# Fitting a minibinder to the strand and helix face of an eRF1 domain

A binder for this site had to cover exposed strands and an adjoining helix, where nonpolar side chains lay close to charges of both signs. Burying such a surface releases water from the nonpolar groups, but it can also leave polar groups without partners. The target was a bacterial eRF1 domain-containing protein, and the binder a helical miniprotein of 92 residues. All structures and binding effects reported here were computed, and none was measured.

Target sequence: MKNKVGLWVDHRKAVIVTLENQRETVQIILSTIEKRTRFSIGSHSDTPKGLSGAIAEETRNRQYIVHLGKYFSEIAFNIRTADSIFLFGPGEAKIQFASYLKKEKLDGKIATIDTVDKMTDRQIFTKMHDYFVHA

Starting binder: SIRRLARRLARISGNDDEDVESRARSIRRLVREVRAELADEDLDEDEREQLETIARAAYLQYARLKKGSFEGDDDRADARHFKAFVKEARRQ

A model of the two together, with the target as the first chain:
């Protein structure tokens, strides 16, 4: 059974292309992580907040973890039968997802993790197809 | 919603039991809906990018189904084929 998967992942979406027996299928999984939460995680706050501000920040962090877990679990479900995964993306999402897979004991499926700059959709699909041809 | 369109693409992509013509027709119908959503003046940039990703993925699936010349390394030809694909969906 040879099921190859190309997986682009960032905090907004995952693009999954599966190649099995010359049949190619495409899946798009959209993140449930709110845009505001994504910006908060990516920027630093230099000003300490009082107790109520600290509680609000902790609540937001918990919600982020919940939404990140939901997003990653949906991706993992759709690639659970993969024999080999080519994982790539521009930021921390791919490393966070690899850690999620490790906790689920699925990290052995990851063939490569590649850090790339932001890509157009065409570039994403081209890179996946290049992997399928040369892997 | 955009999520529903993404799920519909996955369903079309994974449906081995439908013949090629039926799947191609489903993809064209999906693209028509994506284009209708893209016409919404209230879309933010994230929503627009998500819809454009679905349109590109639909184009890829359509090209694979037809085994045509849509596949290739030539950026100009790909851009022309993608534009034509989206435009054709508009007419239906």
């Amino acid at each position: 059974m040879k099921n190859k998967v190309g997986l682009w992942v960032d905090h907004r979406k995952a693009v999954i292309v599966t190649l099995e027996n010359q049949r190619e299928t495409v899946q798009i999984i959209l993140s449930t992580i709110e845009k505001r939460t994504r910006f908060s995680i990516g920027s630093h706050s230099d000003t300490p907040k009082g107790l109520s501000g600290a509680i609000a920040e902790e609540t937001r962090n918990r919600q982020y973890i919940v939404h990140l877990g939901k997003y990653f679990s949906e991706i993992a479900f759709n690639i659970r039968t993969a024999d080999s995964i080519f994982l790539f993306g521009p930021g921390e999402a791919k490393i966070q997802f690899a850690s999620y897979l490790k906790k689920e004991k699925l990290d052995g499926k990851i063939a490569t993790i590649d850090t790339v700059d932001k890509m157009t959709d065409r570039q994403i699909f081209t890179k996946m197809h290049d992997y399928f041809v040369h892997a | 919603s955009i999520r529903r369109l993404a799920r519909r693409l996955a369903r079309i992509s994974g449906n081995d039991d439908e013949d090629v013509e039926s799947r191609a027709r489903s993809i064209r119908r999906l693209v028509r809906e994506v284009r209708a959503e893209l016409a919404d003046e209230d879309l933010d940039e994230d929503e627009r990018e998500q819809l454009e990703t679905i349109a590109r993925a639909a184009y890829l699936q359509y090209a694979r189904l037809k085994k045509g010349s849509f596949e290739g390394d030539d950026d100009r030809a790909d851009a022309r084929h993608f534009k034509a694909f989206v435009k054709e969906a508009r007419r239906q």

Each variant carried two swaps in the binder and was compared with the best design so far, initially the starting sequence.

## The Leu30 end of the strand

The first variant combined R3E and Q50N. Binder Arg3 lay against target Leu30, hydrogen-bonded to its backbone and formed a salt bridge with target Glu74, while binder Gln50 also rested on Leu30. The prediction was that the pair greatly weakened binding, and it was discarded. Asn50 still reached Leu30, but Glu3 lost the arginine's contacts and placed a negative charge near Glu74. Repulsion there was a plausible cause.

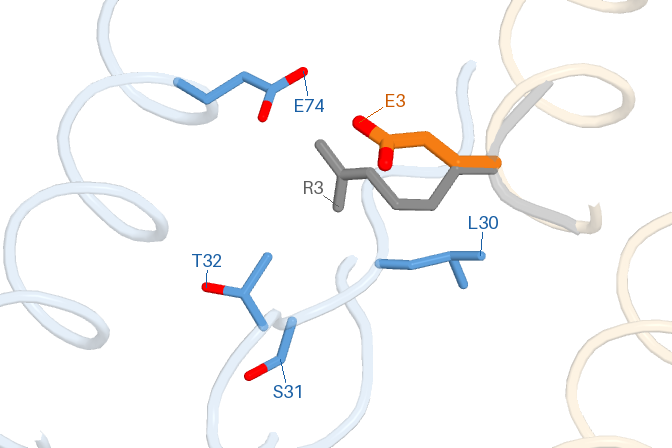
R3E beside target Leu30, Ser31, Thr32 and Glu74, with the old side chain gray, the new one orange and target residues blue. Throughout, dashed lines are the polar contacts of just the one model drawn; a bond that most other predictions lack is treated as absent in the text.

I2P replaced a binder isoleucine that leaned on target Leu30, and A89V an alanine with no persistent target contact. Under these swaps, predicted binding was better, and the variant became the best design so far. Pro2 only grazed Leu30 and Val89 stayed off the target, while binder Ser13 gained a backbone hydrogen bond to target Arg23. Proline suits the start of a helix and may have steadied it, but neither swap was tested alone.

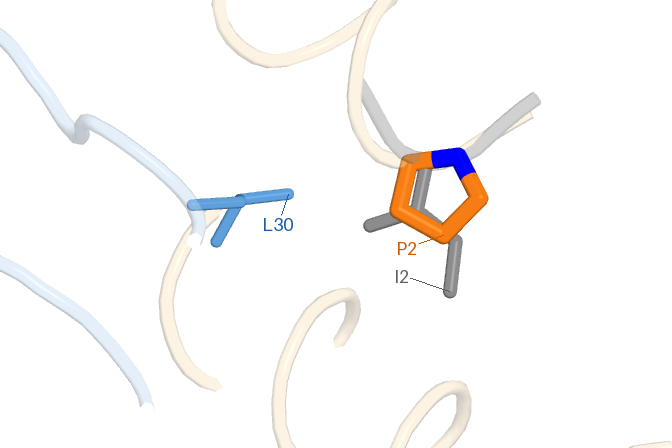
I2P beside target Leu30.

## The charged rim and the strand edge

R23V altered a binder arginine near the target's own Arg23, and D46G an aspartate that formed salt bridges with target Arg12 and Arg38. Per the model, the pair probably impaired recognition severely, and it was dropped. Val23 made no lasting contact, and Gly46 scarcely reached Arg12. Losing the acidic partner of this basic patch may have outweighed any relief of repulsion at position 23.

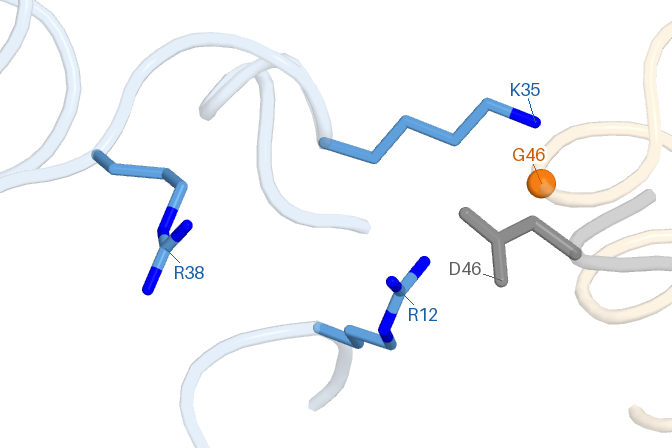
D46G with target Arg12, Lys35 and Arg38.

A6G was tried with D78Q. Binder Ala6 sat against target Ile28, and binder Asp78 lay along target Arg122 in a salt bridge. Versus the best design so far, the variant was predicted to bind far worse and was rejected. The model could not place it reliably, so no new contacts could be read. A glycine loosening the first helix and the loss of a charge pair were both possible causes.

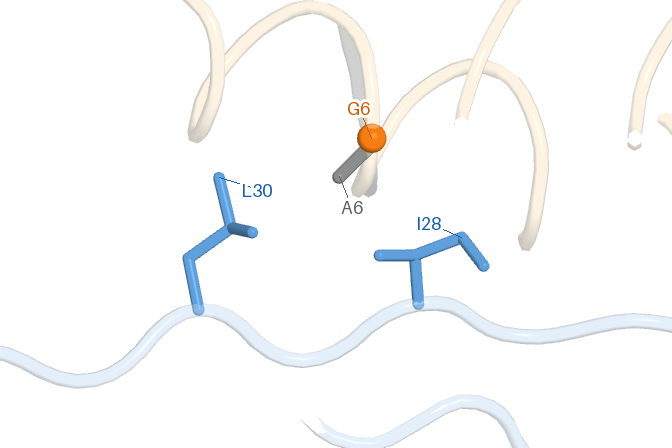
A6G with target Ile28 and Leu30.

L9E and Q50K introduced charges where binder Leu9 met target Val26 and binder Gln50 met target Leu30. For this pair, the model expected binding to fall sharply, and neither swap was kept. Lys50 retained the Leu30 contact, whereas Glu9 only brushed the strand from Val26 to Ile28. A carboxylate is costly to desolvate and probably suited this largely nonpolar setting poorly.

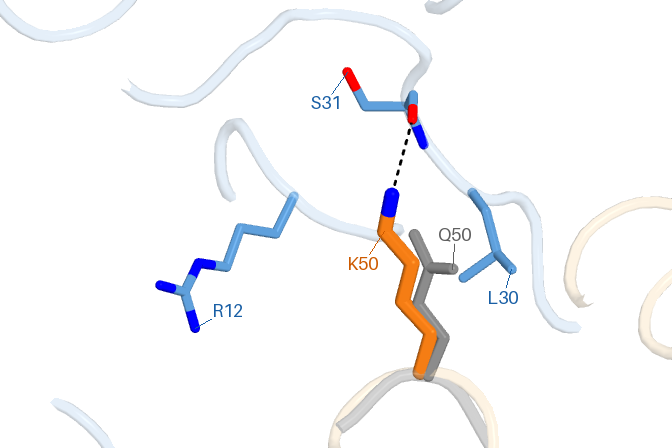
Q50K with target Arg12, Leu30 and Ser31.

R23F and D78L returned to the binder arginine near target Arg23 and the aspartate paired with target Arg122. Following these swaps, the target was predicted to be bound less well, and the variant was set aside. Phe23 found no stable partner. Leu78 still lay against Arg122 but could not offset its charge, which suggested that nonpolar contact did not replace the salt bridge.

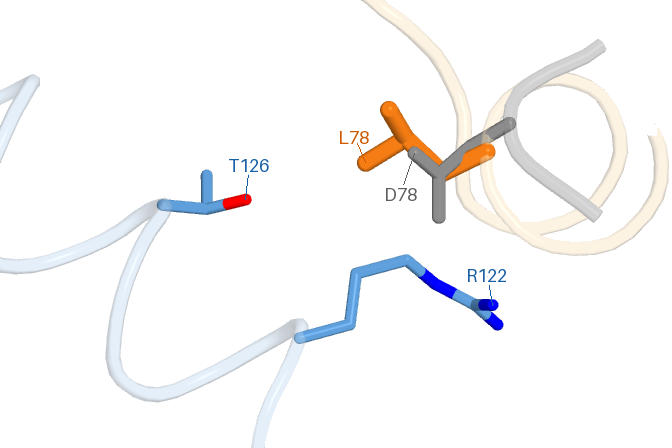
D78L with target Arg122 and Thr126.

A10W enlarged a binder alanine resting on target Gln27, and D46N neutralized the partner of target Arg12 and Arg38. The expectation was that together they weakened binding, so they were not adopted. Trp10 kept the Gln27 contact, but binder Arg3, Ala6 and Leu9 lost their packing against the strand, as though the indole had displaced the helix. Asn46 formed no salt bridge, again pointing to a role for negative charge there.

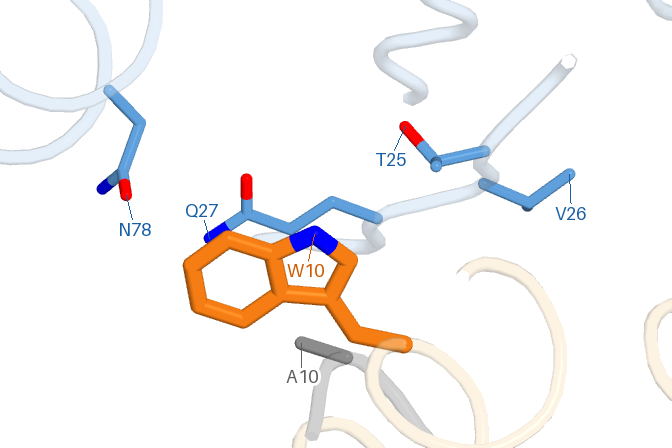
A10W with target Thr25, Val26, Gln27 and Asn78.

## Between the strand and the target helix

L9A shortened the binder leucine on target Val26. R56F replaced an arginine that lay against target Asp121 and Phe125, close to the like charge of Arg122. Under this combination, predicted binding was worse, and it was discarded. Phe56 contacted all of those helix residues, but Ala9 left the target, and binder Ala6 and Ala57 lost their hold on Ile28. The smaller residue at position 9 may have disturbed the packing, although the two effects could not be separated.

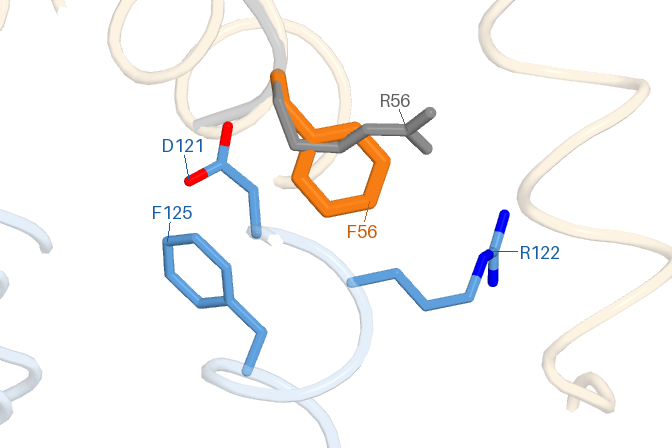
R56F with target Asp121, Arg122 and Phe125.

S13E was paired with E52K. Binder Ser13 touched target Thr25 and Val26 and hydrogen-bonded with Arg23 and the Val26 backbone, while binder Glu52 skimmed target Asp121. Per the model, recognition was probably much impaired, and the pair was rejected. Glu13 preserved the serine's contacts and Lys52 had no consistent partner, so local contacts explained little. Farther away, the salt bridges from binder Arg3 to target Glu74 and from binder Glu49 to target Arg12 disappeared.

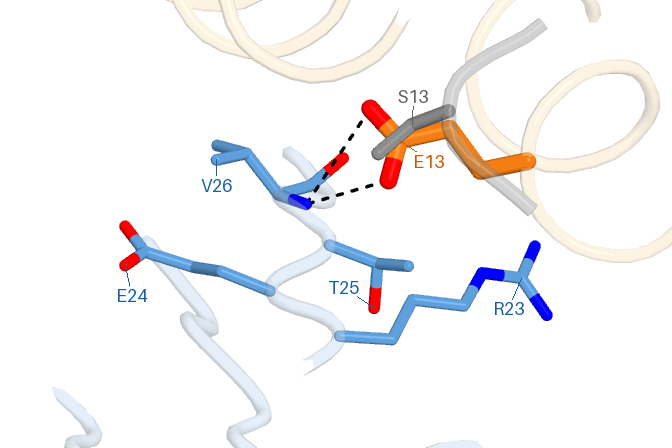
S13E with target Arg23, Glu24, Thr25 and Val26.

L9T and F70L changed the binder leucine on target Val26 and a loop phenylalanine on target His129. Versus the best design so far, this variant was predicted to bind far worse and was dropped. Thr9 hardly touched Val26, and Leu70 lost the target. Every replacement of Leu9 had now accompanied a predicted loss, consistent with a need for nonpolar bulk there.

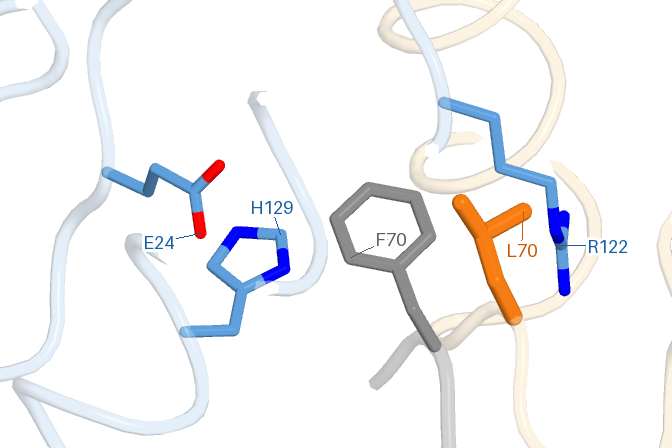
F70L with target Glu24, Arg122 and His129.

F70L was also combined with A6G, altering the binder residues on target His129 and Ile28, respectively. For these swaps, the model expected binding to fall steeply, and they were not retained. Gly6 lost Ile28, Leu70 merely grazed target Arg122, and binder Ser13 lost its hydrogen bonds to the strand. A more flexible first helix could explain this, but Leu70 may also have contributed.

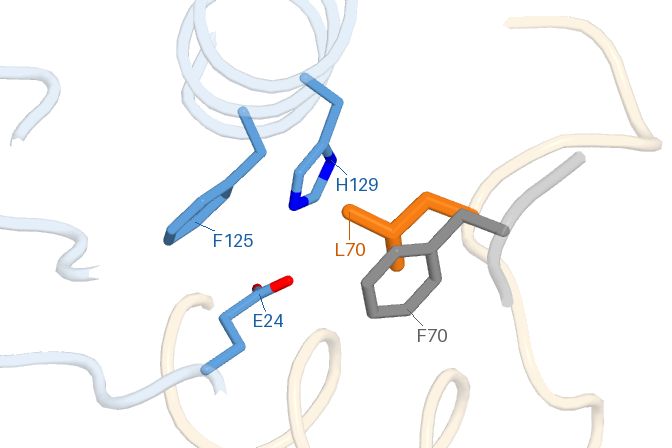
F70L with target Glu24, Phe125 and His129.

A57G removed a binder methyl group lying against target Ile28 and Phe125, and D75P an aspartate salt-bridged to target Arg122. Following these swaps, the target was predicted to be bound about as well as before, and the best design so far stood. Gly57 made only glancing contacts and Pro75 no steady ones. Binder Asp78 may have sufficed as a partner for Arg122.

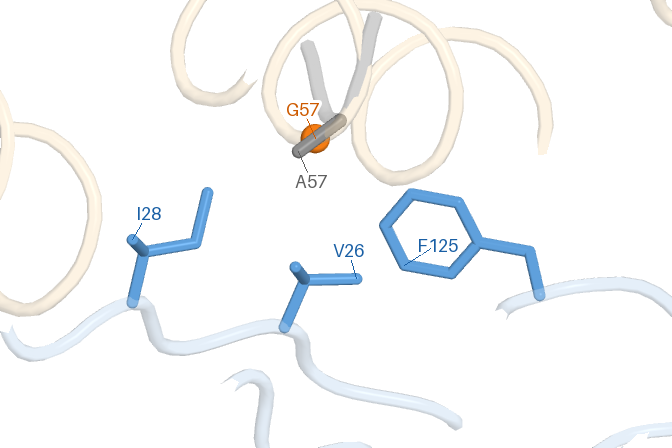
A57G with target Val26, Ile28 and Phe125.

R56F was next tried with R64S. Binder Arg56 lay on target Asp121 and Phe125 near Arg122, and binder Arg64 formed a salt bridge with target Glu24. The prediction was that the pair strengthened binding, and it became the best design so far. Phe56 lay against Asp121, Arg122 and Phe125 without the repelling charge, and Ser64 hydrogen-bonded to the Glu24 backbone. Binder Phe70 gained contact with target Val133 and a backbone hydrogen bond with Gln22, perhaps because the shorter serine let the loop settle closer. Since R56F had fared worse alongside L9A, it could not be credited alone.

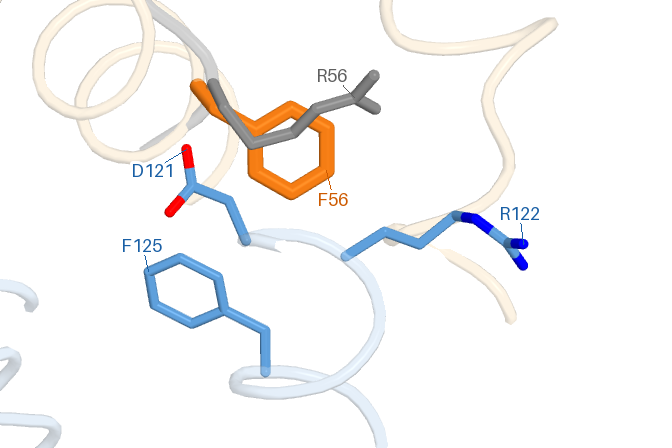
R56F with target Asp121, Arg122 and Phe125.

## The margins and the binder loop

I54V and G72E altered binder residues that only brushed target Leu30 and Val133, respectively. Under these swaps, predicted binding was essentially unaffected, and they were not carried forward. Both contacts stayed marginal. Binder Arg3 and Arg7 gained salt bridges to target Glu74 while Ser64 lost its hydrogen bond, changes that may have offset each other.

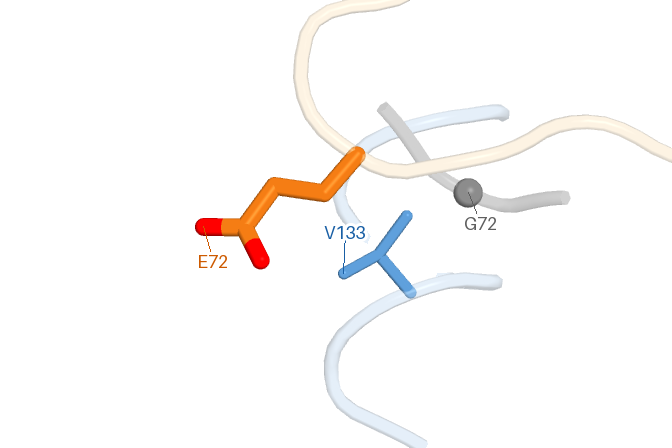
G72E beside target Val133.

R3Q replaced the binder arginine that lay against target Leu30 and bonded to its backbone, and E49D shortened a partner of target Arg12. Per the model, the pair probably left recognition intact, and the best design so far was unchanged. Gln3 only skimmed Leu30 and Thr32, while Asp49 paired with target Lys13 instead. Tolerance of glutamine suggested that the earlier Glu3 was troublesome chiefly for its charge.

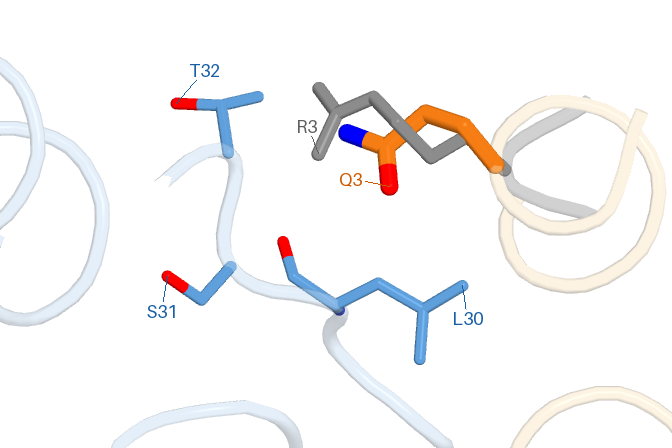
R3Q with target Leu30, Ser31 and Thr32.

R23Q neutralized the binder arginine near target Arg23. F70M replaced a ring that now contacted target Leu19, His129, Phe132 and Val133, and whose backbone bonded to Gln22. Versus the best design so far, the variant was predicted to bind about equally well and was not adopted. Gln23 lightly touched Arg23, and Met70 held no lasting contact. Reduced repulsion may have compensated, or the ring mattered less than its contacts implied.

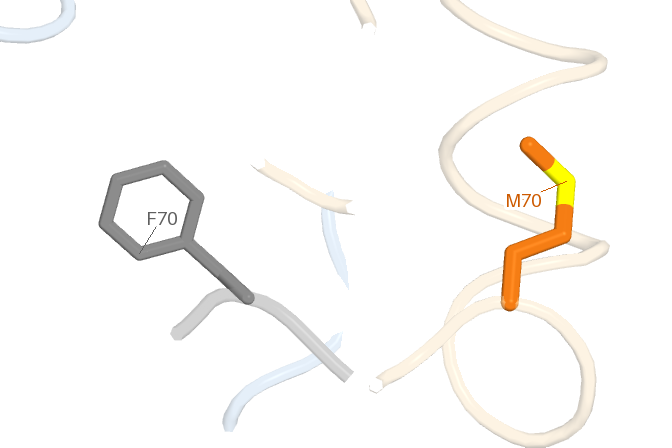
F70M, with the old binder superimposed on the new pose and no target residue near enough to be drawn.

I54R and A77E placed charges where binder Ile54 grazed target Leu30 and binder Ala77 grazed target Arg122 and Thr126. For this pair, the model expected binding to fall sharply, and it was rejected. No reliable pose emerged to explain the loss. Since valine had been tolerated at position 54, arginine may have disrupted the binder's own nonpolar packing.

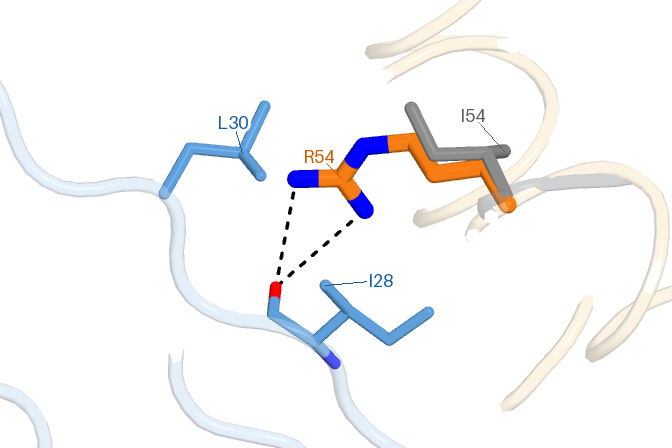
I54R with target Ile28 and Leu30.

## The interface as a whole

The best design overall carried I2P, R56F, R64S and A89V. It was predicted to bind far better than the starting design, with a confidently modelled interface.

Final binder: SPRRLARRLARISGNDDEDVESRARSIRRLVREVRAELADEDLDEDEREQLETIAFAAYLQYASLKKGSFEGDDDRADARHFKAFVKEVRRQ

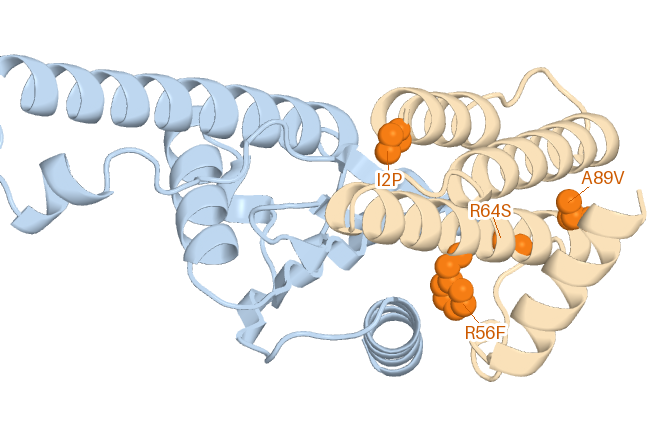
The final complex, with the target pale blue, the binder pale orange and side chains that differ from the start shown as orange spheres.

Because swaps came in pairs, individual preferences remained inferences. Along target Val26, Ile28 and Leu30, the predictions favored an undisturbed first helix, with alanine at binder positions 6 and 10 and leucine at 9. Leu9 lost its direct contact in the best design, so its role may have been structural. Binder Ser13, Gln61 and Ser64 supplied hydrogen bonds to the strand's backbone. On the target helix, the favored arrangement set binder Phe56 and Leu60 against Phe125, with Thr53 bonding to target Asp121 and Lys13. Binder Phe70 covered the patch around His129 but appeared replaceable by methionine, at least alongside Gln23.

At the rim, the predictions favored acidic residues at binder positions 46 and 49, facing the basic patch around target Arg12. They also favored keeping Asp78, although its salt bridge to target Arg122 was absent from the final model. They argued against negative charge at binder position 3 near target Glu74, glycine at 6, a large ring at 10, small or polar residues at 9 and, less certainly, charge at 54.